Client: The target is a Mor transcription activator domain-containing protein from Weissella koreensis: MNEIDETLLNDAYFQIYVFLDKDKDKLVKFVDKFGEQQINFPVHLYDREKVVTYLSNKLANNQEIDVAFESRLLGYSKRWVNTILREYQKSKIQDEQNGKEDE

The starting binder is a nanobody, numbered sequentially along its chain: QVQLVESGGGLVQAGGSLRLSCAASGRTISKYNMGWFRQAQGKEREFVATIGPGGSLTYYTNSVKGRFTISRDDATNTVYLQMNSLKPEDTAIYYCAAHRIRVGGDEVVGPGRFYWGQGTQVTVSS

Backbone model:
């Protein structure tokens, strides 16, 4: 059993320790899982490519897109969300005008 | 350019099962959102199911949820639709589709484009 001496924690692990309500058992589990690594936390919680897939599938299923709501939900700007919607619609319009695979 | 060829359609009694396959060529499909759409006589093409790159995201229209399962095998460049508990309203031409909107940073890098197969007929008799 690893007993944590909190007086020896570096600043990063001390912040995590405080976030975990100073629960030493949870800190040990965190270190066991993520220790001895460099972890960079992205600005966006949700993956960009998965968000594109999510939006594309809503459009494929003829669902209405509330851009303001989706922007807040997904953590991407309204401009970015609208760009994805526009590109999806462009791909549909080109497909409909050609009537078939054109390449 | 992606070429898609569906197979596995046919006539089946209600309650039965079919497995559709979609073989892709021209490019690997690993980066594509792959899916199945269907079109019944006199109706518009409708969404059935999709599976995202790497198989991490699957989506189904409500009428098939729990009965159909989409899967992909990127090593063989193939997508599948397992259709169980088939109903007469599932009768349609089923199309395989590939779609991708390429993004880099906060911008779109390449144009979105749908690639479609020729379709395979599924007929469910009552």

What does the site look like?

Consultant: It is almost entirely helical, spanning target residues Arg48 to Asn61 and Trp80 to Glu96, plus Ser77 in a loop. The nanobody's CDR1 and CDR2 meet the first stretch, CDR3 reaches both, and the framework contributes at either end. All structures and binding changes here are computed, with no measurement to confirm them. Each trial is compared with the parent, the best design so far.

Client: Would you expect L57E to help the binder engage the target?

Consultant: No, predicted engagement seems unaffected. Leu57 in CDR2 rests against the target's Lys50 and Thr53, and glutamate does the same. Despite the nearby lysine, the new charge forms no salt bridge. The parent stays.

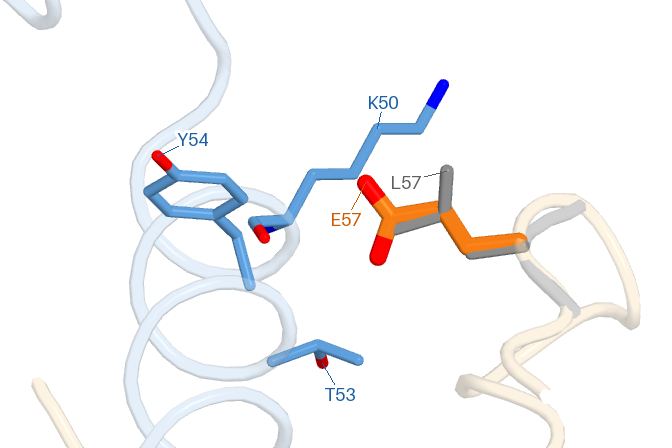
L57E beside the target's Lys50, Thr53 and Tyr54, with the old side chain gray, the new one orange and target residues blue. Each close-up shows one of several predicted models, with close polar atoms joined by dashes; the text follows the consensus of the predictions, so the two can differ.

Client: Is I101Y a stronger binder, a weaker one, or no change?

Consultant: Weaker, by prediction. Ile101 in CDR3 nestles against the target's Ile84, Glu87 and Tyr88. The tyrosine variant cannot be placed reliably, perhaps because a long ring with a polar tip fits poorly where a compact, branched hydrophobe sits. Isoleucine remains.

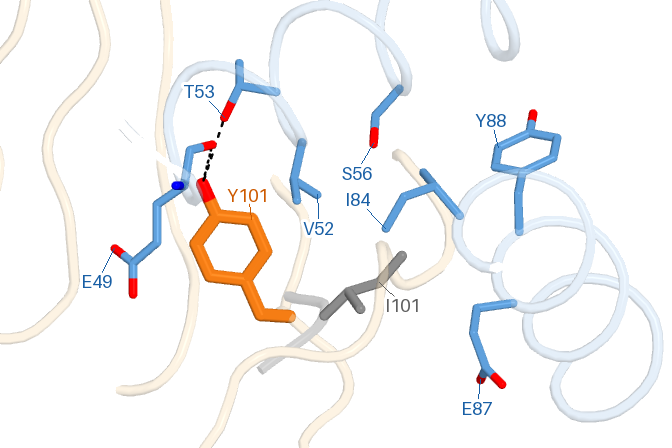
I101Y among target residues including Val52, Ile84, Glu87 and Tyr88.

Client: Does V108Y lose or gain affinity relative to the parent?

Consultant: It gains predicted affinity and becomes the parent. Val108 in CDR3 lies against the target's Thr83 and Glu87, whereas tyrosine only grazes Trp80. Its neighbours change too: binder Glu107 meets Trp80, binder Val103 meets Glu49, and the backbone hydrogen bond to the target's Arg48 passes from Gly105 to Gly104. The benefit probably comes from the loop resettling, since the ring itself touches so little.

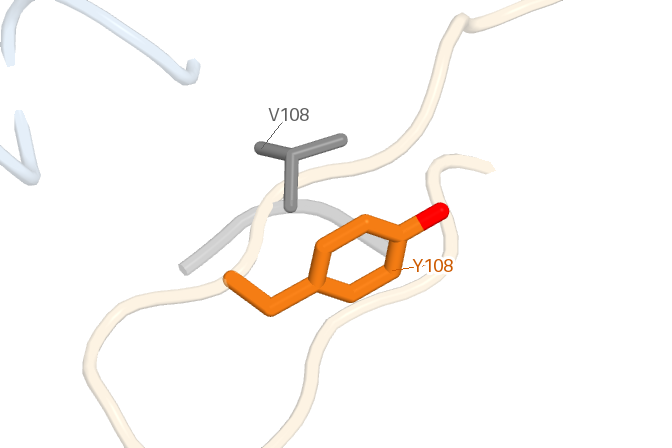
V108Y, with the old binder laid onto the new pose and no target residue close enough to draw.

Client: Does R113H undermine what the parent does well?

Consultant: No, it keeps pace in the predictions. Arg113 in CDR3 only brushes the target's Ser91 and Gln94, and histidine just brushes Ser91. The long, charged side chain apparently contributes little. The swap is not kept.

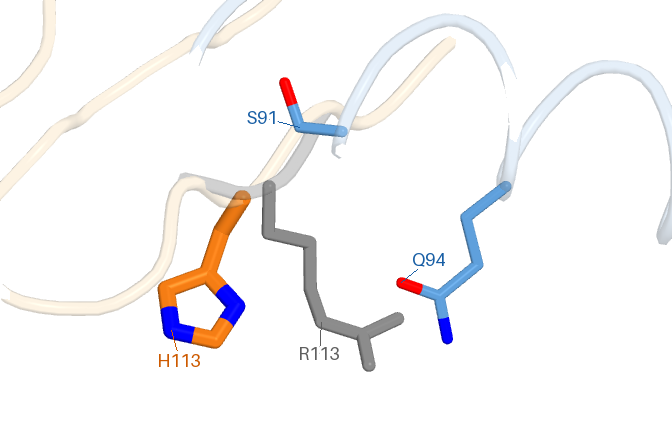
R113H near the target's Ser91 and Gln94.

Client: Does V109A make a better or a worse binder?

Consultant: A worse one is predicted. Val109 in CDR3 sits against the target's Trp80, Thr83, Ile84 and Glu87. The alanine variant has no dependable pose, but a lone methyl group would likely leave this largely nonpolar patch underfilled. Valine stays.

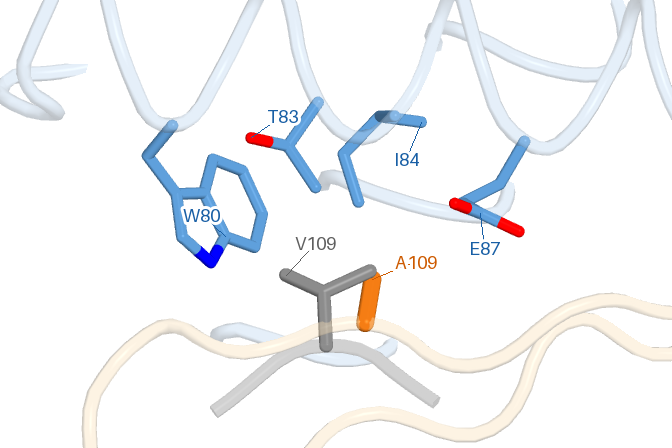
V109A facing the target's Trp80, Thr83, Ile84 and Glu87.

Client: Should G112Q help engagement?

Consultant: No, it is expected to hinder it severely. Gly112 in CDR3 hydrogen-bonds through its backbone to the target's Glu87, and with glutamine the binder's placement becomes uncertain. Glycine allows close approach and unusual backbone angles, and either could be needed here. The parent is unchanged.

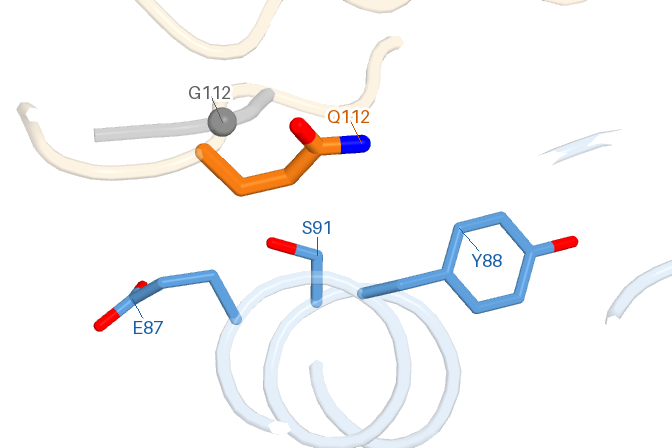
G112Q beside the target's Glu87, Tyr88 and Ser91.

Client: Where does H99I/G112V fall: stronger, weaker or unchanged?

Consultant: Much weaker in the predictions, with no trustworthy pose, so neither swap is kept. His99 in CDR3 leans on the target's Tyr88 and hydrogen-bonds to Ser91. Isoleucine cannot make that side-chain bond, and valine adds bulk where Gly112 meets the target's Glu87. Losing the glycine could explain the drop by itself, so H99I cannot be judged separately.

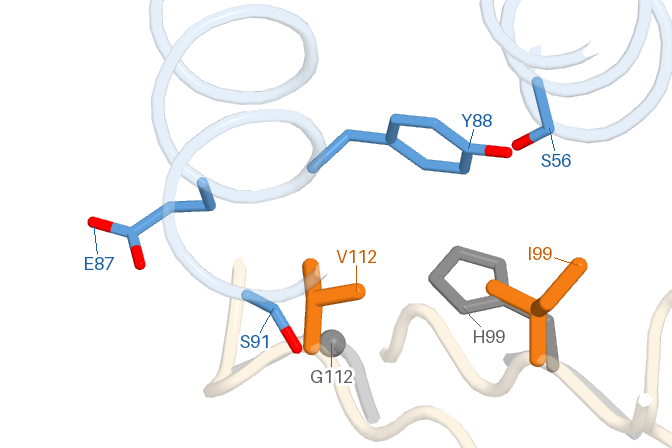
H99I/G112V with the target's Ser56, Glu87, Tyr88 and Ser91.

Client: Is affinity gained or lost with F114M?

Consultant: Predicted affinity falls sharply. Phe114 in CDR3 presses against the target's Tyr88 and Ser91, while the methionine variant finds no convincing pose. Methionine is hydrophobic too, which suggests that the flat, rigid ring is what suits this surface. Phenylalanine stays.

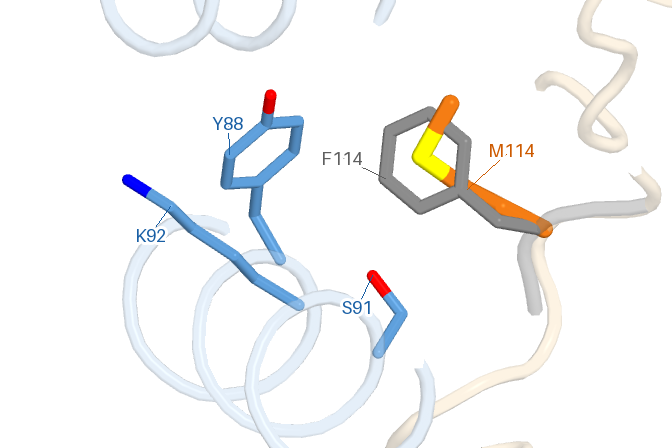
F114M laid onto the parent's pose, by the target's Tyr88, Ser91 and Lys92.

Client: Does S56K/L57H undercut the parent?

Consultant: Yes, heavily, according to the predictions. In CDR2, Ser56 skims the target's Lys50, and Leu57 lies against Lys50 and Thr53. The variant cannot be positioned with confidence. A new lysine could repel the target's Lys50, but the histidine arrives with it, so the cause is unresolved. Both are dropped.

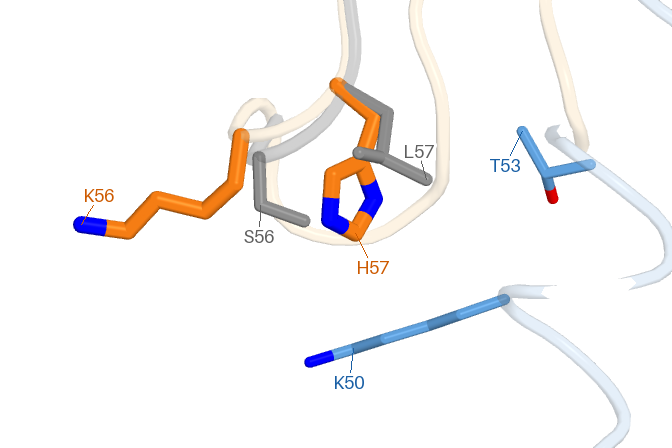
S56K/L57H laid onto the parent's pose, near the target's Lys50 and Thr53.

Client: Is the binder better or worse with P111K?

Consultant: Neither; its computed binding stays comparable. Pro111 in CDR3 makes only glancing contact with the target's Glu87, as does lysine. Opposite charges are close, yet no salt bridge appears. The parent stands.

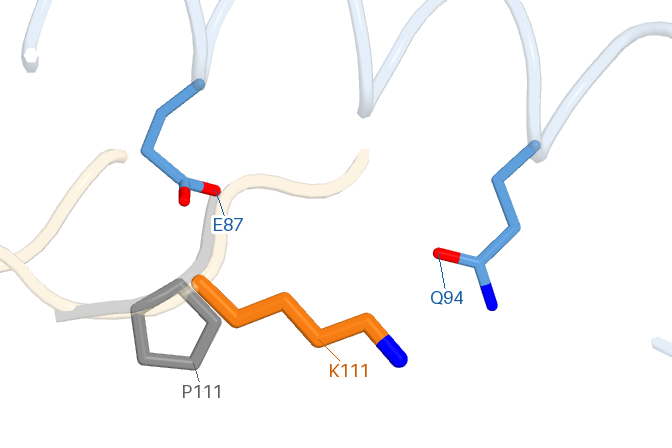
P111K near the target's Glu87 and Gln94.

Client: Would G112P help the binder engage?

Consultant: No, it should hinder engagement greatly in the model, and no reliable pose emerges. Proline restricts the backbone and lacks the amide hydrogen with which binder Gly112 can bond to the target's Glu87. Since glutamine also fares badly, as does valine in its pair, the broader inference is that this spot needs glycine's small size or flexibility. Glycine is retained.

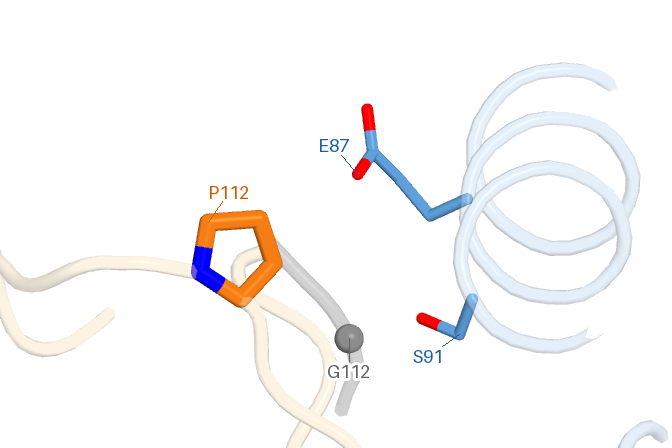
G112P beside the target's Glu87 and Ser91.

Client: Sort T50W: stronger, weaker or no change?

Consultant: A stronger predicted binder, and the new parent. Thr50 in CDR2 hydrogen-bonds to the target's Asn57. Tryptophan spreads over Ser56, Asn57 and Ala60, and hydrogen-bonds to Ser56 and the backbone of Thr53. Binder Asn33 also switches its hydrogen bond from Asn57 to Thr53. The broader coverage seems to outweigh two losses: binder His99's bond to Ser91 and binder Arg100's salt bridge with Glu49.

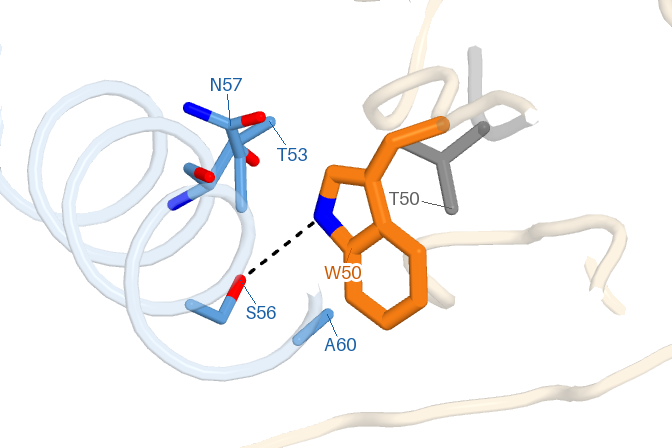
T50W against the target's Thr53, Ser56, Asn57 and Ala60.

Client: Does H99F/Y115R gain or lose affinity?

Consultant: It gains, by prediction, and both CDR3 swaps carry forward. His99 now only rests on the target's Tyr88, while phenylalanine reaches Ser56 as well. Tyr115 has no steady contact, but arginine forms a salt bridge with the target's Asp95. Elsewhere, binder Trp50 gains contact with Tyr88 and loses its bond to Thr53, Glu107 hydrogen-bonds to the target's Ser77, and Trp116 meets the target's Lys92. Binder Ile101 and Val103 let go of Tyr88 and Glu49, respectively. Aromatic packing and charge pairing are both plausible contributors, but neither swap is tested alone.

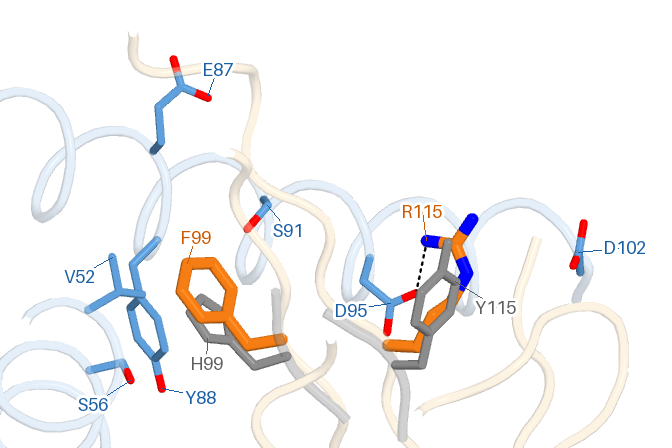
H99F/Y115R with target residues including Ser56, Tyr88, Ser91 and Asp95.

Client: Does V109I weaken the parent's hold?

Consultant: No, it is predicted to hold about as well. Valine and isoleucine at this CDR3 position both contact the target's Trp80, Thr83 and Ile84. Given the alanine result, a branched hydrophobe seems useful, with valine already large enough. The parent stays.

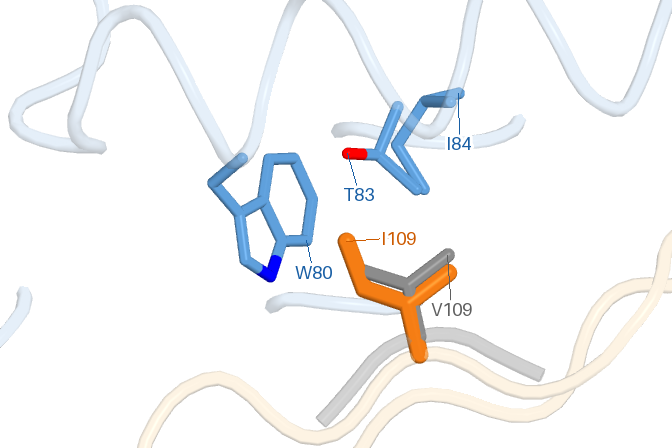
V109I facing the target's Trp80, Thr83 and Ile84.

Client: Does L57S give a better binder or a worse one?

Consultant: Neither, in the predictions. Serine scarcely reaches the target's Lys50 and Thr53, which Leu57 lies against, while binder Tyr59 picks up contact with Thr53. With glutamate also tolerated, leucine's packing here looks dispensable, though the swap is not adopted.

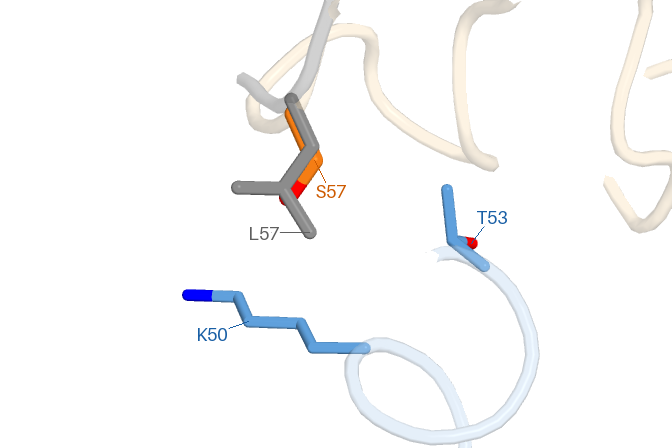
L57S near the target's Lys50 and Thr53.

Client: Would you expect W50Y to improve engagement?

Consultant: No, predicted engagement is far poorer. Binder Trp50 covers the target's Ser56, Asn57, Ala60 and Tyr88, and hydrogen-bonds to Ser56. The tyrosine variant has no credible pose. Its single ring probably cannot span the same surface, and its hydroxyl sits differently from the indole NH. Tryptophan stays.

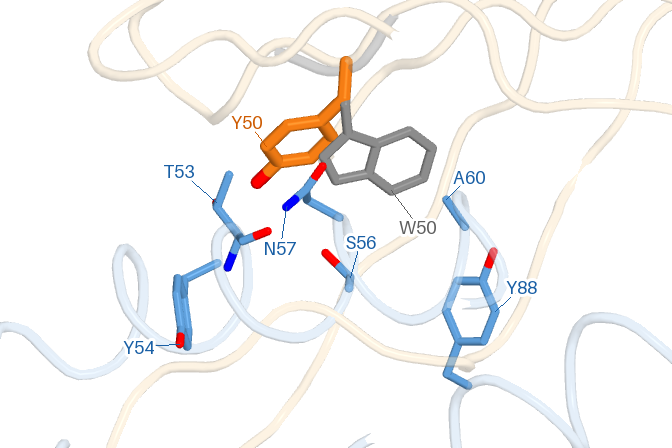
W50Y laid onto the parent's pose, among target residues including Ser56, Asn57, Ala60 and Tyr88.

Client: Which design comes out best overall?

Consultant: The one carrying T50W/H99F/V108Y/Y115R. It is predicted to bind far better than the start, with moderate confidence in its modelled interface.

Its sequence is: QVQLVESGGGLVQAGGSLRLSCAASGRTISKYNMGWFRQAQGKEREFVAWIGPGGSLTYYTNSVKGRFTISRDDATNTVYLQMNSLKPEDTAIYYCAAFRIRVGGDEYVGPGRFRWGQGTQVTVSS

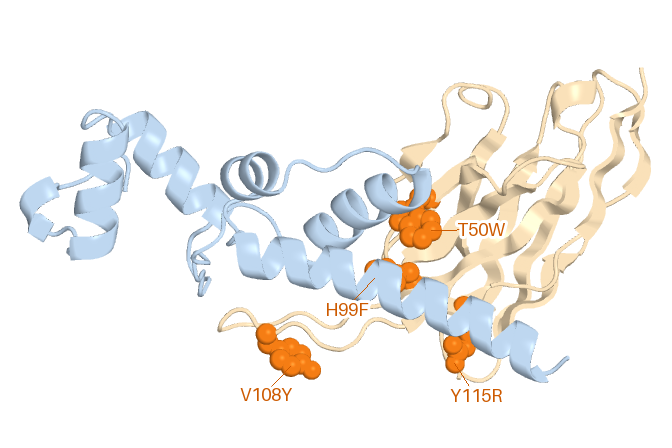
The whole final complex, with the target pale blue, the binder pale orange and side chains that differ from the start as orange spheres.

Client: What does this target want from a binder?

Consultant: The predictions favor aromatic rings around the target's Tyr88: tryptophan at binder position 50, which also bonds to Ser56, and phenylalanine at 114. Phenylalanine at 99 joins them, though its support is shared with arginine at 115, which pairs with the target's Asp95. They favor branched hydrophobes at binder positions 101 and 109, over the target's Val52, Trp80 and Ile84, and glycine at 112 for the backbone bond to Glu87. Tyrosine at 108 seems to help indirectly, through the loop's arrangement. Binder positions 57, 111 and 113 tolerate the single swaps tried, without gain.

They disfavor replacing binder Gly112, enlarging Ile101 to tyrosine, trimming Val109 to alanine, and combining Lys56 with His57. They also warn against trusting chemical resemblance at the key rings: tyrosine is a poor substitute for Trp50, as methionine is for Phe114.